# Designing a minibinder against a bacterial ribonuclease P protein

Target, the protein component of bacterial ribonuclease P: MLKKQHRITSEKDFKRIYQKGKFFNIDGINIRFMPNRLSYSRVAIVVLKKGTKKAVKRNKVKRQVREIIRLMFLKIKPRFDIVITVKIDLSSKKYQEIEKSLLEGLKRIRLIDDEKNRNNIN

Starting design, a 63-residue minibinder: DEDDDLDDDTRQSLRLMSRLIYRLAIKRYGDIGMSVDEFFRLFMNDDDFHDAAIDLFEEVFGQ

Computed backbone of the complex, before any changes:
Amino acid sequence: MLKKQHRITSEKDFKRIYQKGKFFNIDGINIRFMPNRLSYSRVAIVVLKKGTKKAVKRNKVKRQVREIIRLMFLKIKPRFDIVITVKIDLSSKKYQEIEKSLLEGLKRIRLIDDEKNRNNIN
Amino acid sequence: DEDDDLDDDTRQSLRLMSRLIYRLAIKRYGDIGMSVDEFFRLFMNDDDFHDAAIDLFEEVFGQ
């Protein structure tokens, strides 16, 4: 379980991330991110009702994403605020499929180190 | 009545998004005839309202 200090709970911080952050879309998941001024990273997970109309399904997807992020948290670059938004119904996806999408996305935006250490000029 | 099946963290994240969209709506349209709390209630409980709010959000922030 992510510690409370590793969660984004402030309206000001949430607004700042959307106004100034970069984003990347992968497999119906939006990853919004920007540097913060803390010694650690923080994460918010949003499951949109537009994509997943049943609350019980939103809770399931939220728990899966939270667990995936918790298990890879030490690999995530520190000092970033990250908002993960699930935009489509992922409730029928296997945990491992969601995990693969998140890991690939985080590597693409350089918040998790890719062992092939290549600059992405294009 | 808010969605009682949602855990507190899930609800709080949606509340933060709803408040941001409320401010965008006020900036775009001016007085929309509802409070921020009434906006959140509709955001959580009315599918068409939710979808319209998310459409505005995506228009402004490009995601």

The site combines a nonpolar patch, formed by target F14, Y18, V46 and L48, with many basic side chains, including K49, K50, R58, K62, R66 and K87. The binder meets it with an acidic N-terminal loop, helices 1 and 3, and a short C-terminal tail. All structures and binding effects described here are computed, and only experiments could confirm them.

Each step modifies the current lead, initially the starting design, and is compared with it.

## Helices 1 and 3 at the nonpolar patch

Step 1 is M17->E in helix 1, where the methionine rests against target F14, V46 and L48. The replacement is predicted to weaken binding and is dropped. No reliable complex emerges, but a plausible reason is the cost of stripping water from a carboxylate in nonpolar surroundings.

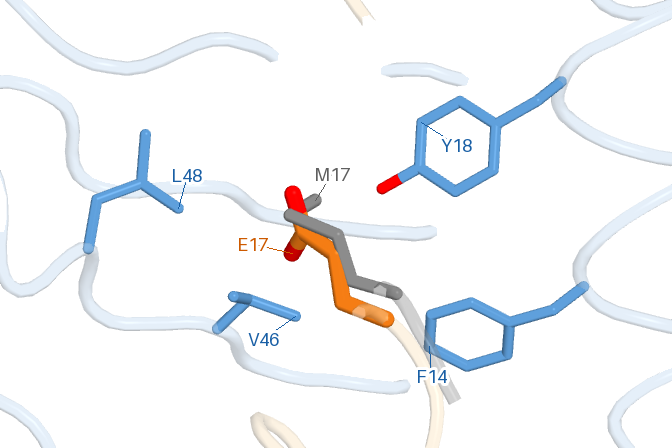
M17->E near target F14, Y18, V46 and L48, with the old side chain gray, the new one orange and target residues blue. Dashes in these pictures mark polar contacts in a single prediction; a bond that most other predictions lack is treated as absent in the text.

Step 2, I54->V, shortens a helix 3 side chain lying against target L48 and K50. Computed binding is about the same, so I54 stays. Valine reaches both partners, suggesting that the extra methyl group contributes little.

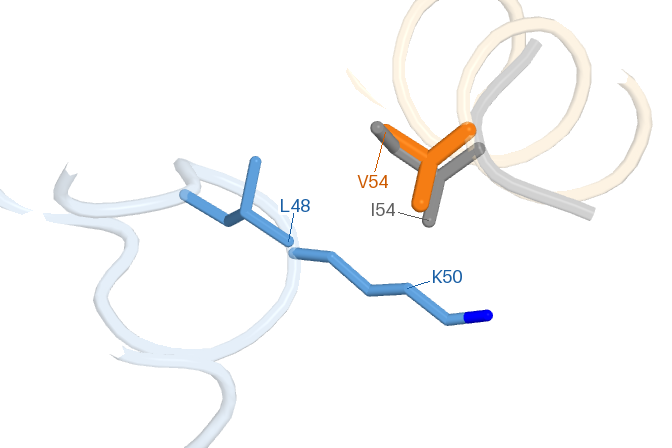
I54->V beside target L48 and K50.

In step 3, R23->K alters a helix 1 residue with no consistent target contact. The variant scores level with the current lead and is not adopted. Lysine touches target E11 and forms a salt bridge with it, perhaps too exposed to water to add much.

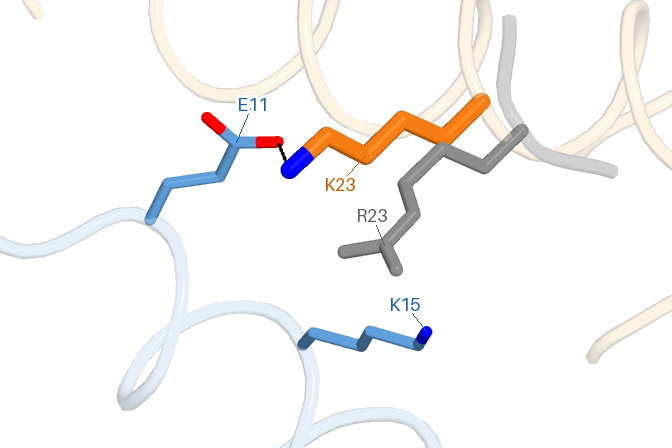
R23->K with target E11 and K15.

Step 4 combines D9->E + M17->K + F61->L. In helix 1, D9 forms salt bridges with target K62 and R66 and a backbone hydrogen bond to K62, while M17 sits on the nonpolar patch. F61, in helix 3, contacts target Y18 and Q19 and hydrogen-bonds to R32 through its backbone.

This is expected to be a much weaker binder and is set aside. It has no dependable placement on the target. A charge at position 17 is again a suspect, though the other replacements may contribute.

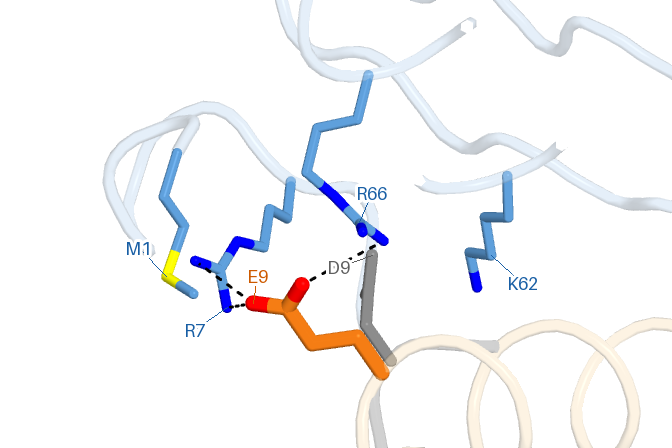
D9->E with target M1, R7, K62 and R66.

Step 5 is D5->N + F57->Q + F61->Y. The backbone of D5, in the N-terminal loop, hydrogen-bonds to target N59. Both helix 3 phenylalanines lean on target Y18, with F61 also meeting Q19 and R32. Computed binding rises sharply, and this becomes the current lead.

All three new residues keep their predecessors' contacts. Elsewhere, binder L20 gains target F14, the backbones of binder G62 and Q63 bond to target R32 and N30 respectively, and M17 loses target L48. More polar side chains may suit the edge of the patch and help the tail settle, but no single replacement can be credited.

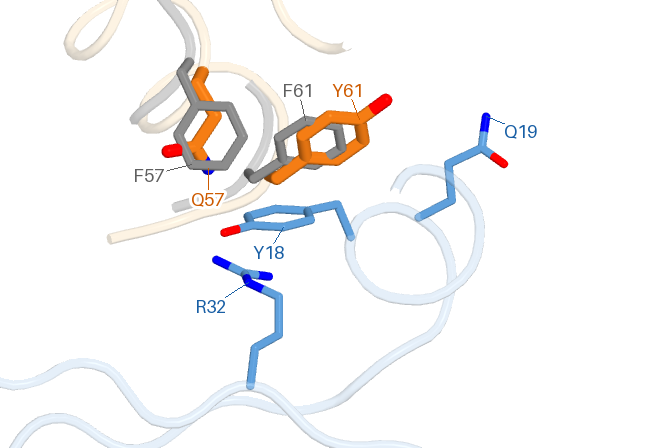
F61->Y and F57->Q near target Y18, Q19 and R32.

Step 6 makes D9->E + M17->F + Q57->H. D9 pairs with target K62 and R66, M17 now touches target F14, Y18 and V46, and Q57 lies against Y18. The variant scores far below the current lead and is discarded.

E9 keeps the salt bridge to R66 but loses the one to K62. F17 trades F14 for L48, H57 stays on Y18, and the tail's newly gained backbone bonds disappear. A rigid ring may fit less well than flexible methionine, although the effects cannot be separated.

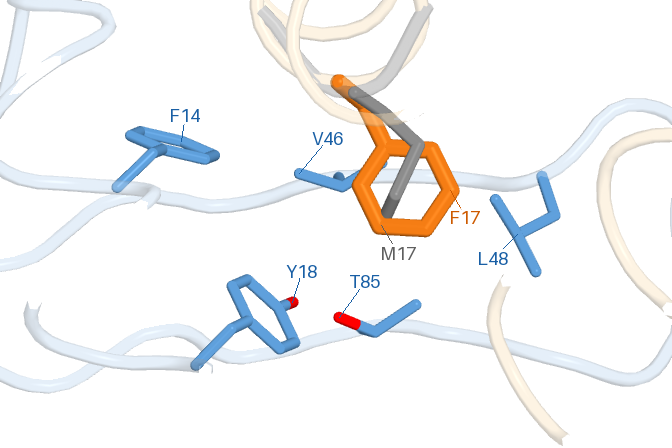
M17->F among target F14, Y18, V46, L48 and T85.

## The N-terminal loop and the central contacts

Step 7, L6->S, changes the loop leucine that covers target A55. It is predicted to weaken binding greatly, so L6 remains. Serine only grazes target N59, and new polar contacts elsewhere do not compensate. Leucine probably provides a hydrophobic anchor for an otherwise polar loop.

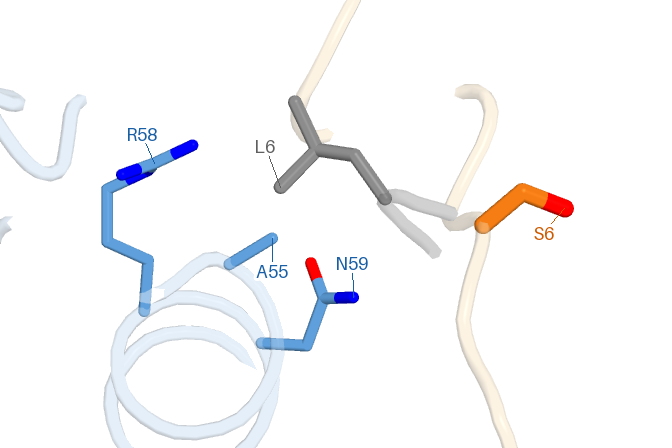
L6->S near target A55, R58 and N59.

Step 8 is Y61->Q, at the ring that contacts target Y18 and Q19 while its backbone bonds to R32. Computed binding goes down and tyrosine is retained. Glutamine keeps Y18 and R32 but loses Q19, and binder R23 ends up near the like-charged target K15. A broad aromatic face seems to cover this spot better than a slender amide.

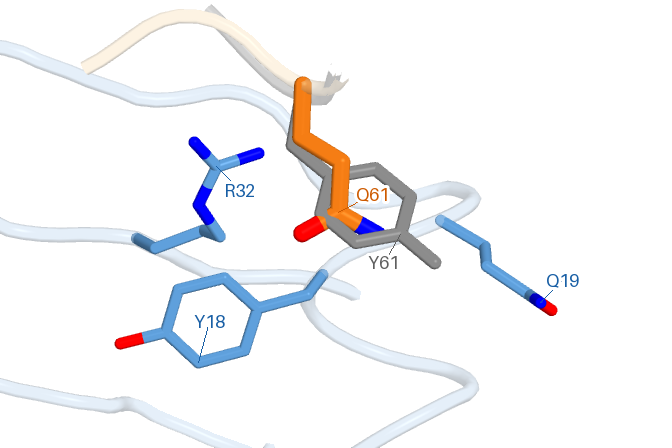
Y61->Q with target Y18, Q19 and R32.

In step 9, M17->S replaces the side chain spanning target F14, Y18 and V46. The result is expected to be a far weaker binder and is not kept. Serine makes only glancing contact with F14 and V46, and binder L20 also loses F14. Together with step 1, this suggests that the position needs both length and nonpolar character.

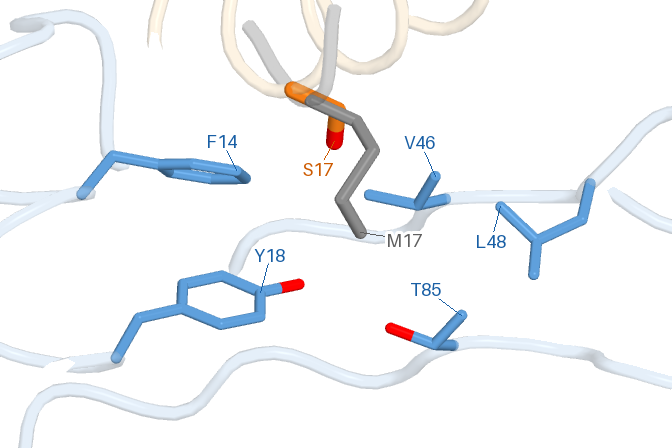
M17->S among target F14, Y18, V46, L48 and T85.

Step 10 introduces E2->W + Q57->F + E58->R. E2, in the loop, lies against target K54, forms a salt bridge with it and hydrogen-bonds to the backbone of A55. In helix 3, Q57 touches target Y18 and E58 pairs with target K87.

Computed binding falls steeply, and the current lead stands. The variant's position on the target is uncertain. Removing two acids and adding an arginine probably works against such a basic surface, though the individual costs are unknown.

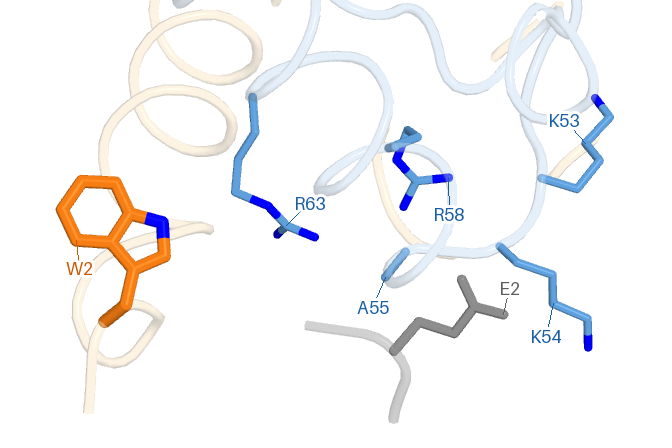
E2->W near target K53, K54, A55, R58 and R63, with the variant overlaid on the earlier design's pose.

Step 11, L16->D, concerns a helix 1 leucine nestled against target T9 and F14. It scores well below the current lead and is dropped. Aspartate keeps F14 but loses T9, and the distant Q63 loses backbone bonds to target N25 and N30. A short, charged side chain is probably a poor cover for the F14 ring.

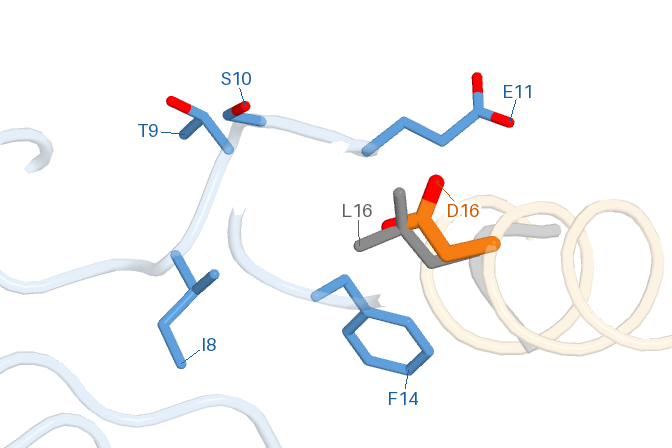
L16->D with target I8, T9, S10, E11 and F14.

Step 12 is E2->Q, neutralizing the residue that contacts target K54 and A55. Predicted binding is essentially unchanged, and E2 stays. Glutamine holds no lasting contact, so these interactions near the chain end appear dispensable. Their loss alone is therefore unlikely to explain step 10.

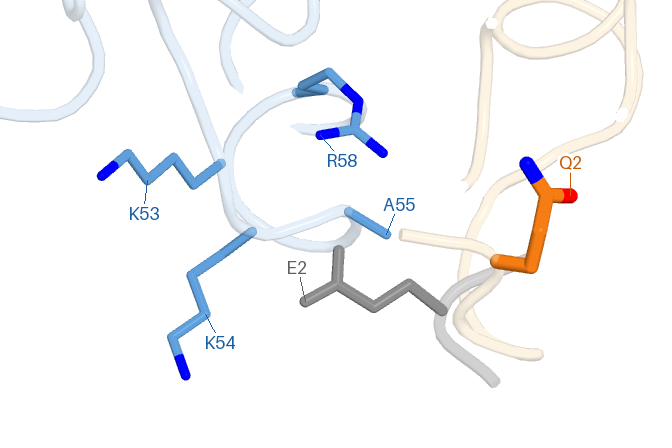
E2->Q near target K53, K54, A55 and R58.

Step 13 joins E2->G + L20->D + Q63->A. E2 contacts target K54 and A55, L20 in helix 1 rests on target F14, K15 and Y18, and the backbone of the terminal Q63 bonds to target N25, N30 and K87. The combination is predicted to weaken binding substantially and is not carried forward.

G2 has no stable partner, D20 touches only K15, and A63 keeps only N25. Binder Y61 also loses its bond to target R32. Since position 2 tolerates losing its contacts, the likelier causes are the uncovered aromatic rings and the loosened tail.

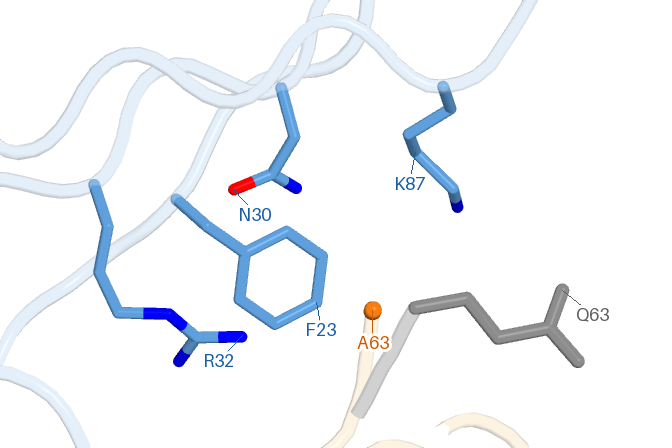
Q63->A with target F23, N30, R32 and K87.

Step 14 is E2->N + L6->I + M17->R. The original residues contact target K54 and A55, target A55, and target F14, Y18 and V46, respectively. Computed binding drops heavily, leaving the current lead in place. No convincing bound arrangement is found. Arginine on the nonpolar patch would fit the earlier pattern at position 17, but the altered branching at position 6 could also matter.

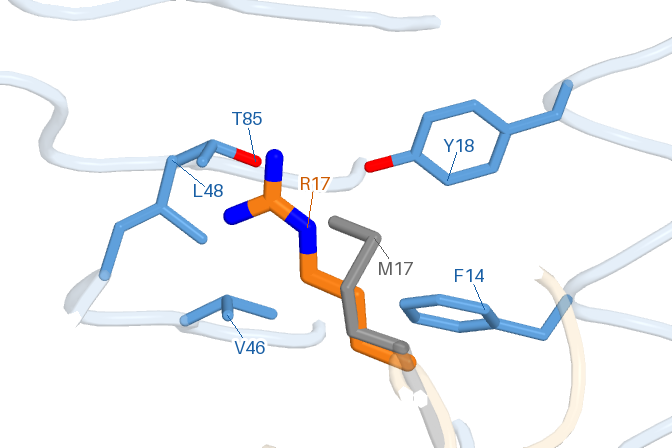
M17->R among target F14, Y18, V46, L48 and T85, with the variant superimposed on the earlier design's pose.

## Around the target strand and its basic neighbors

Step 15, D3->E, lengthens a loop residue that has no regular partner on the target. It is predicted to strengthen binding and becomes the current lead. E3 forms salt bridges with target K49 and R58, and binder D9 gains one with target R7. The extra methylene probably brings the same charge within easier reach of both basic groups.

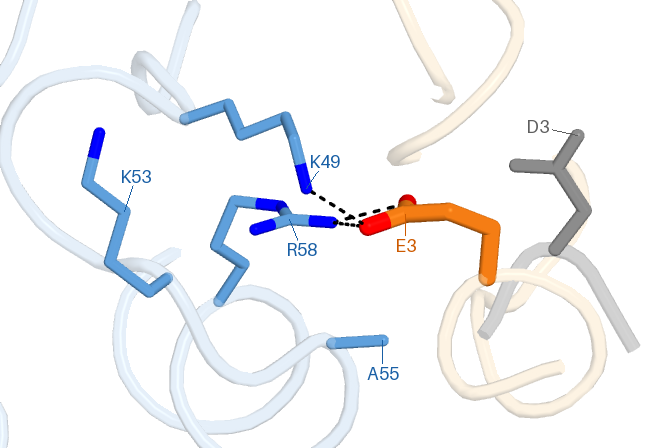
D3->E near target K49, K53, A55 and R58.

Step 16 is L14->N in helix 1, where the leucine touches target L48. The variant scores above the current lead and takes its place. Asparagine hydrogen-bonds to the backbone of target V47. Binder H50 now contacts target L48 and binder D47 reaches target K53, while the D9 bridge to target R7 and the D51 contact with target K50 are lost. Satisfying a backbone group on the strand seems worth more than leucine's packing, perhaps because H50 takes over that role.

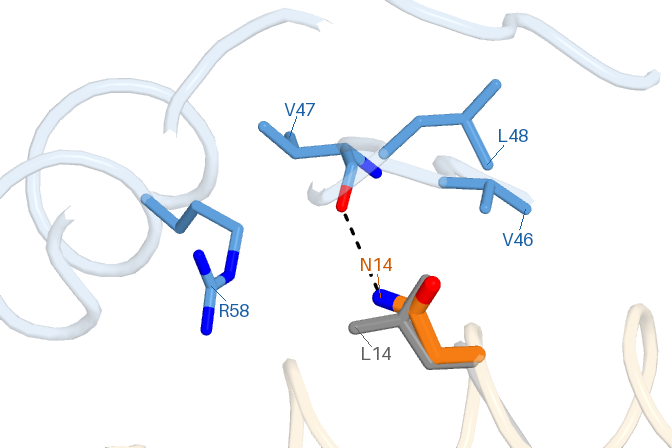
L14->N with target V46, V47, L48 and R58.

Step 17 applies E3->Q + D9->L + S13->Y. E3 bridges target K49 and R58, and D9 bridges target K62 and R66. S13, in helix 1, sits against target V46 and hydrogen-bonds to K62 and the backbone of I45.

This is expected to be a much weaker binder and is set aside. No trustworthy complex is obtained. The loss of two paired acids and crowding by tyrosine in serine's small space are both plausible causes.

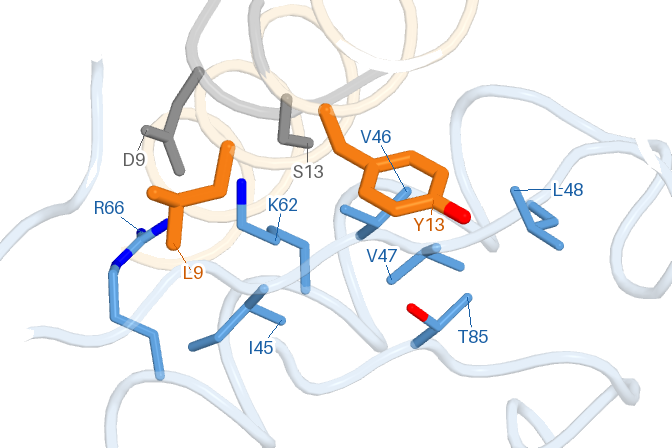
S13->Y and D9->L near target I45, V46, V47, L48, K62, R66 and T85, with the variant overlaid on the earlier design's pose.

## The rim around target Y18

Step 18 is L20->V + Q57->T + Y61->F. All three original residues touch target Y18, with L20 also reaching F14 and K15, and Y61 reaching Q19 and R32. Computed binding goes down, so the current lead is kept.

F61 preserves the tyrosine's contacts, but V20 and T57 both lose Y18. Binder M17 shifts from target F14 and V46 toward L48. The shorter, beta-branched side chains probably leave Y18 less well enclosed, though the missing hydroxyl may also count.

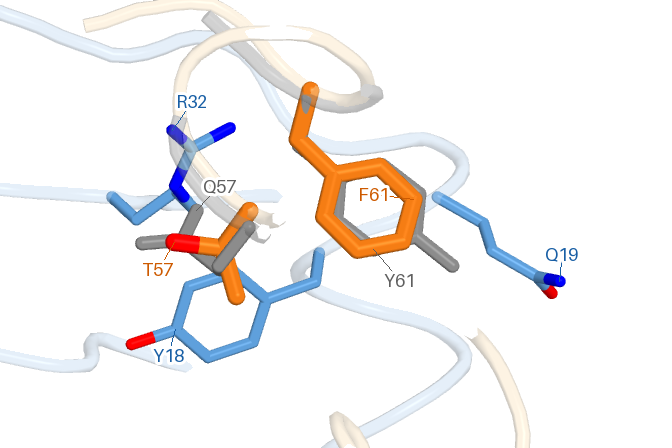
Y61->F and Q57->T near target Y18, Q19 and R32.

## The resulting design

The best design overall comes from step 16: DEEDNLDDDTRQSNRLMSRLIYRLAIKRYGDIGMSVDEFFRLFMNDDDFHDAAIDLQEEVYGQ

It carries D3->E + D5->N + L14->N + F57->Q + F61->Y. It is predicted to bind much more strongly than the starting design, and its interface is modelled with confidence.

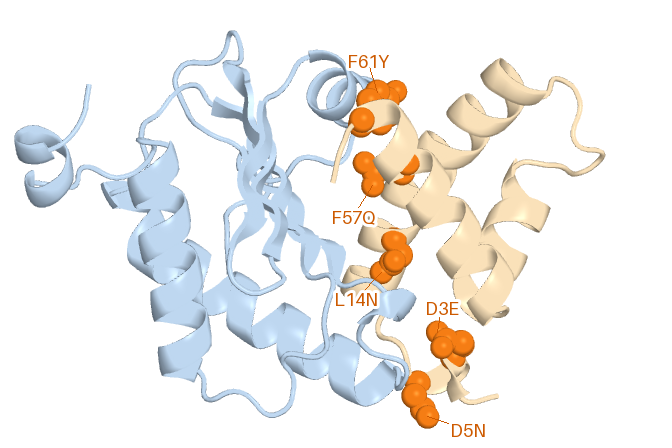
The whole final complex, with the target pale blue, the binder pale orange and side chains that differ from the start as orange spheres.

## What this target wants from a binder

The predictions favor nonpolar coverage of target F14, Y18 and V46 by binder L16, M17 and L20, with L6 anchoring the loop on target A55. Position 17 does best with a long, flexible, nonpolar side chain. Around target Y18, they favor an aromatic ring at 61 and, on evidence from combined replacements only, glutamine at 57.

Along the target strand, the favored design uses small polar residues, S13 and N14, to bond to the backbone of target I45 and V47. Its acids meet the basic surface: E3 pairs with target K49 and R58, D9 with K62 and R66, and E58 with K50 and K87. Only the benefit of E3 is shown in isolation. Binder positions 2, 23 and 54 tolerate the conservative replacements tried singly.

The predictions argue against charge at binder positions 16 and 17, serine at 6 or 17, and loss of the ring at 61. Combined replacements also suggest avoiding a short or charged residue at 20, bulk at 13, and removal of the acids at 3, 9 and 58.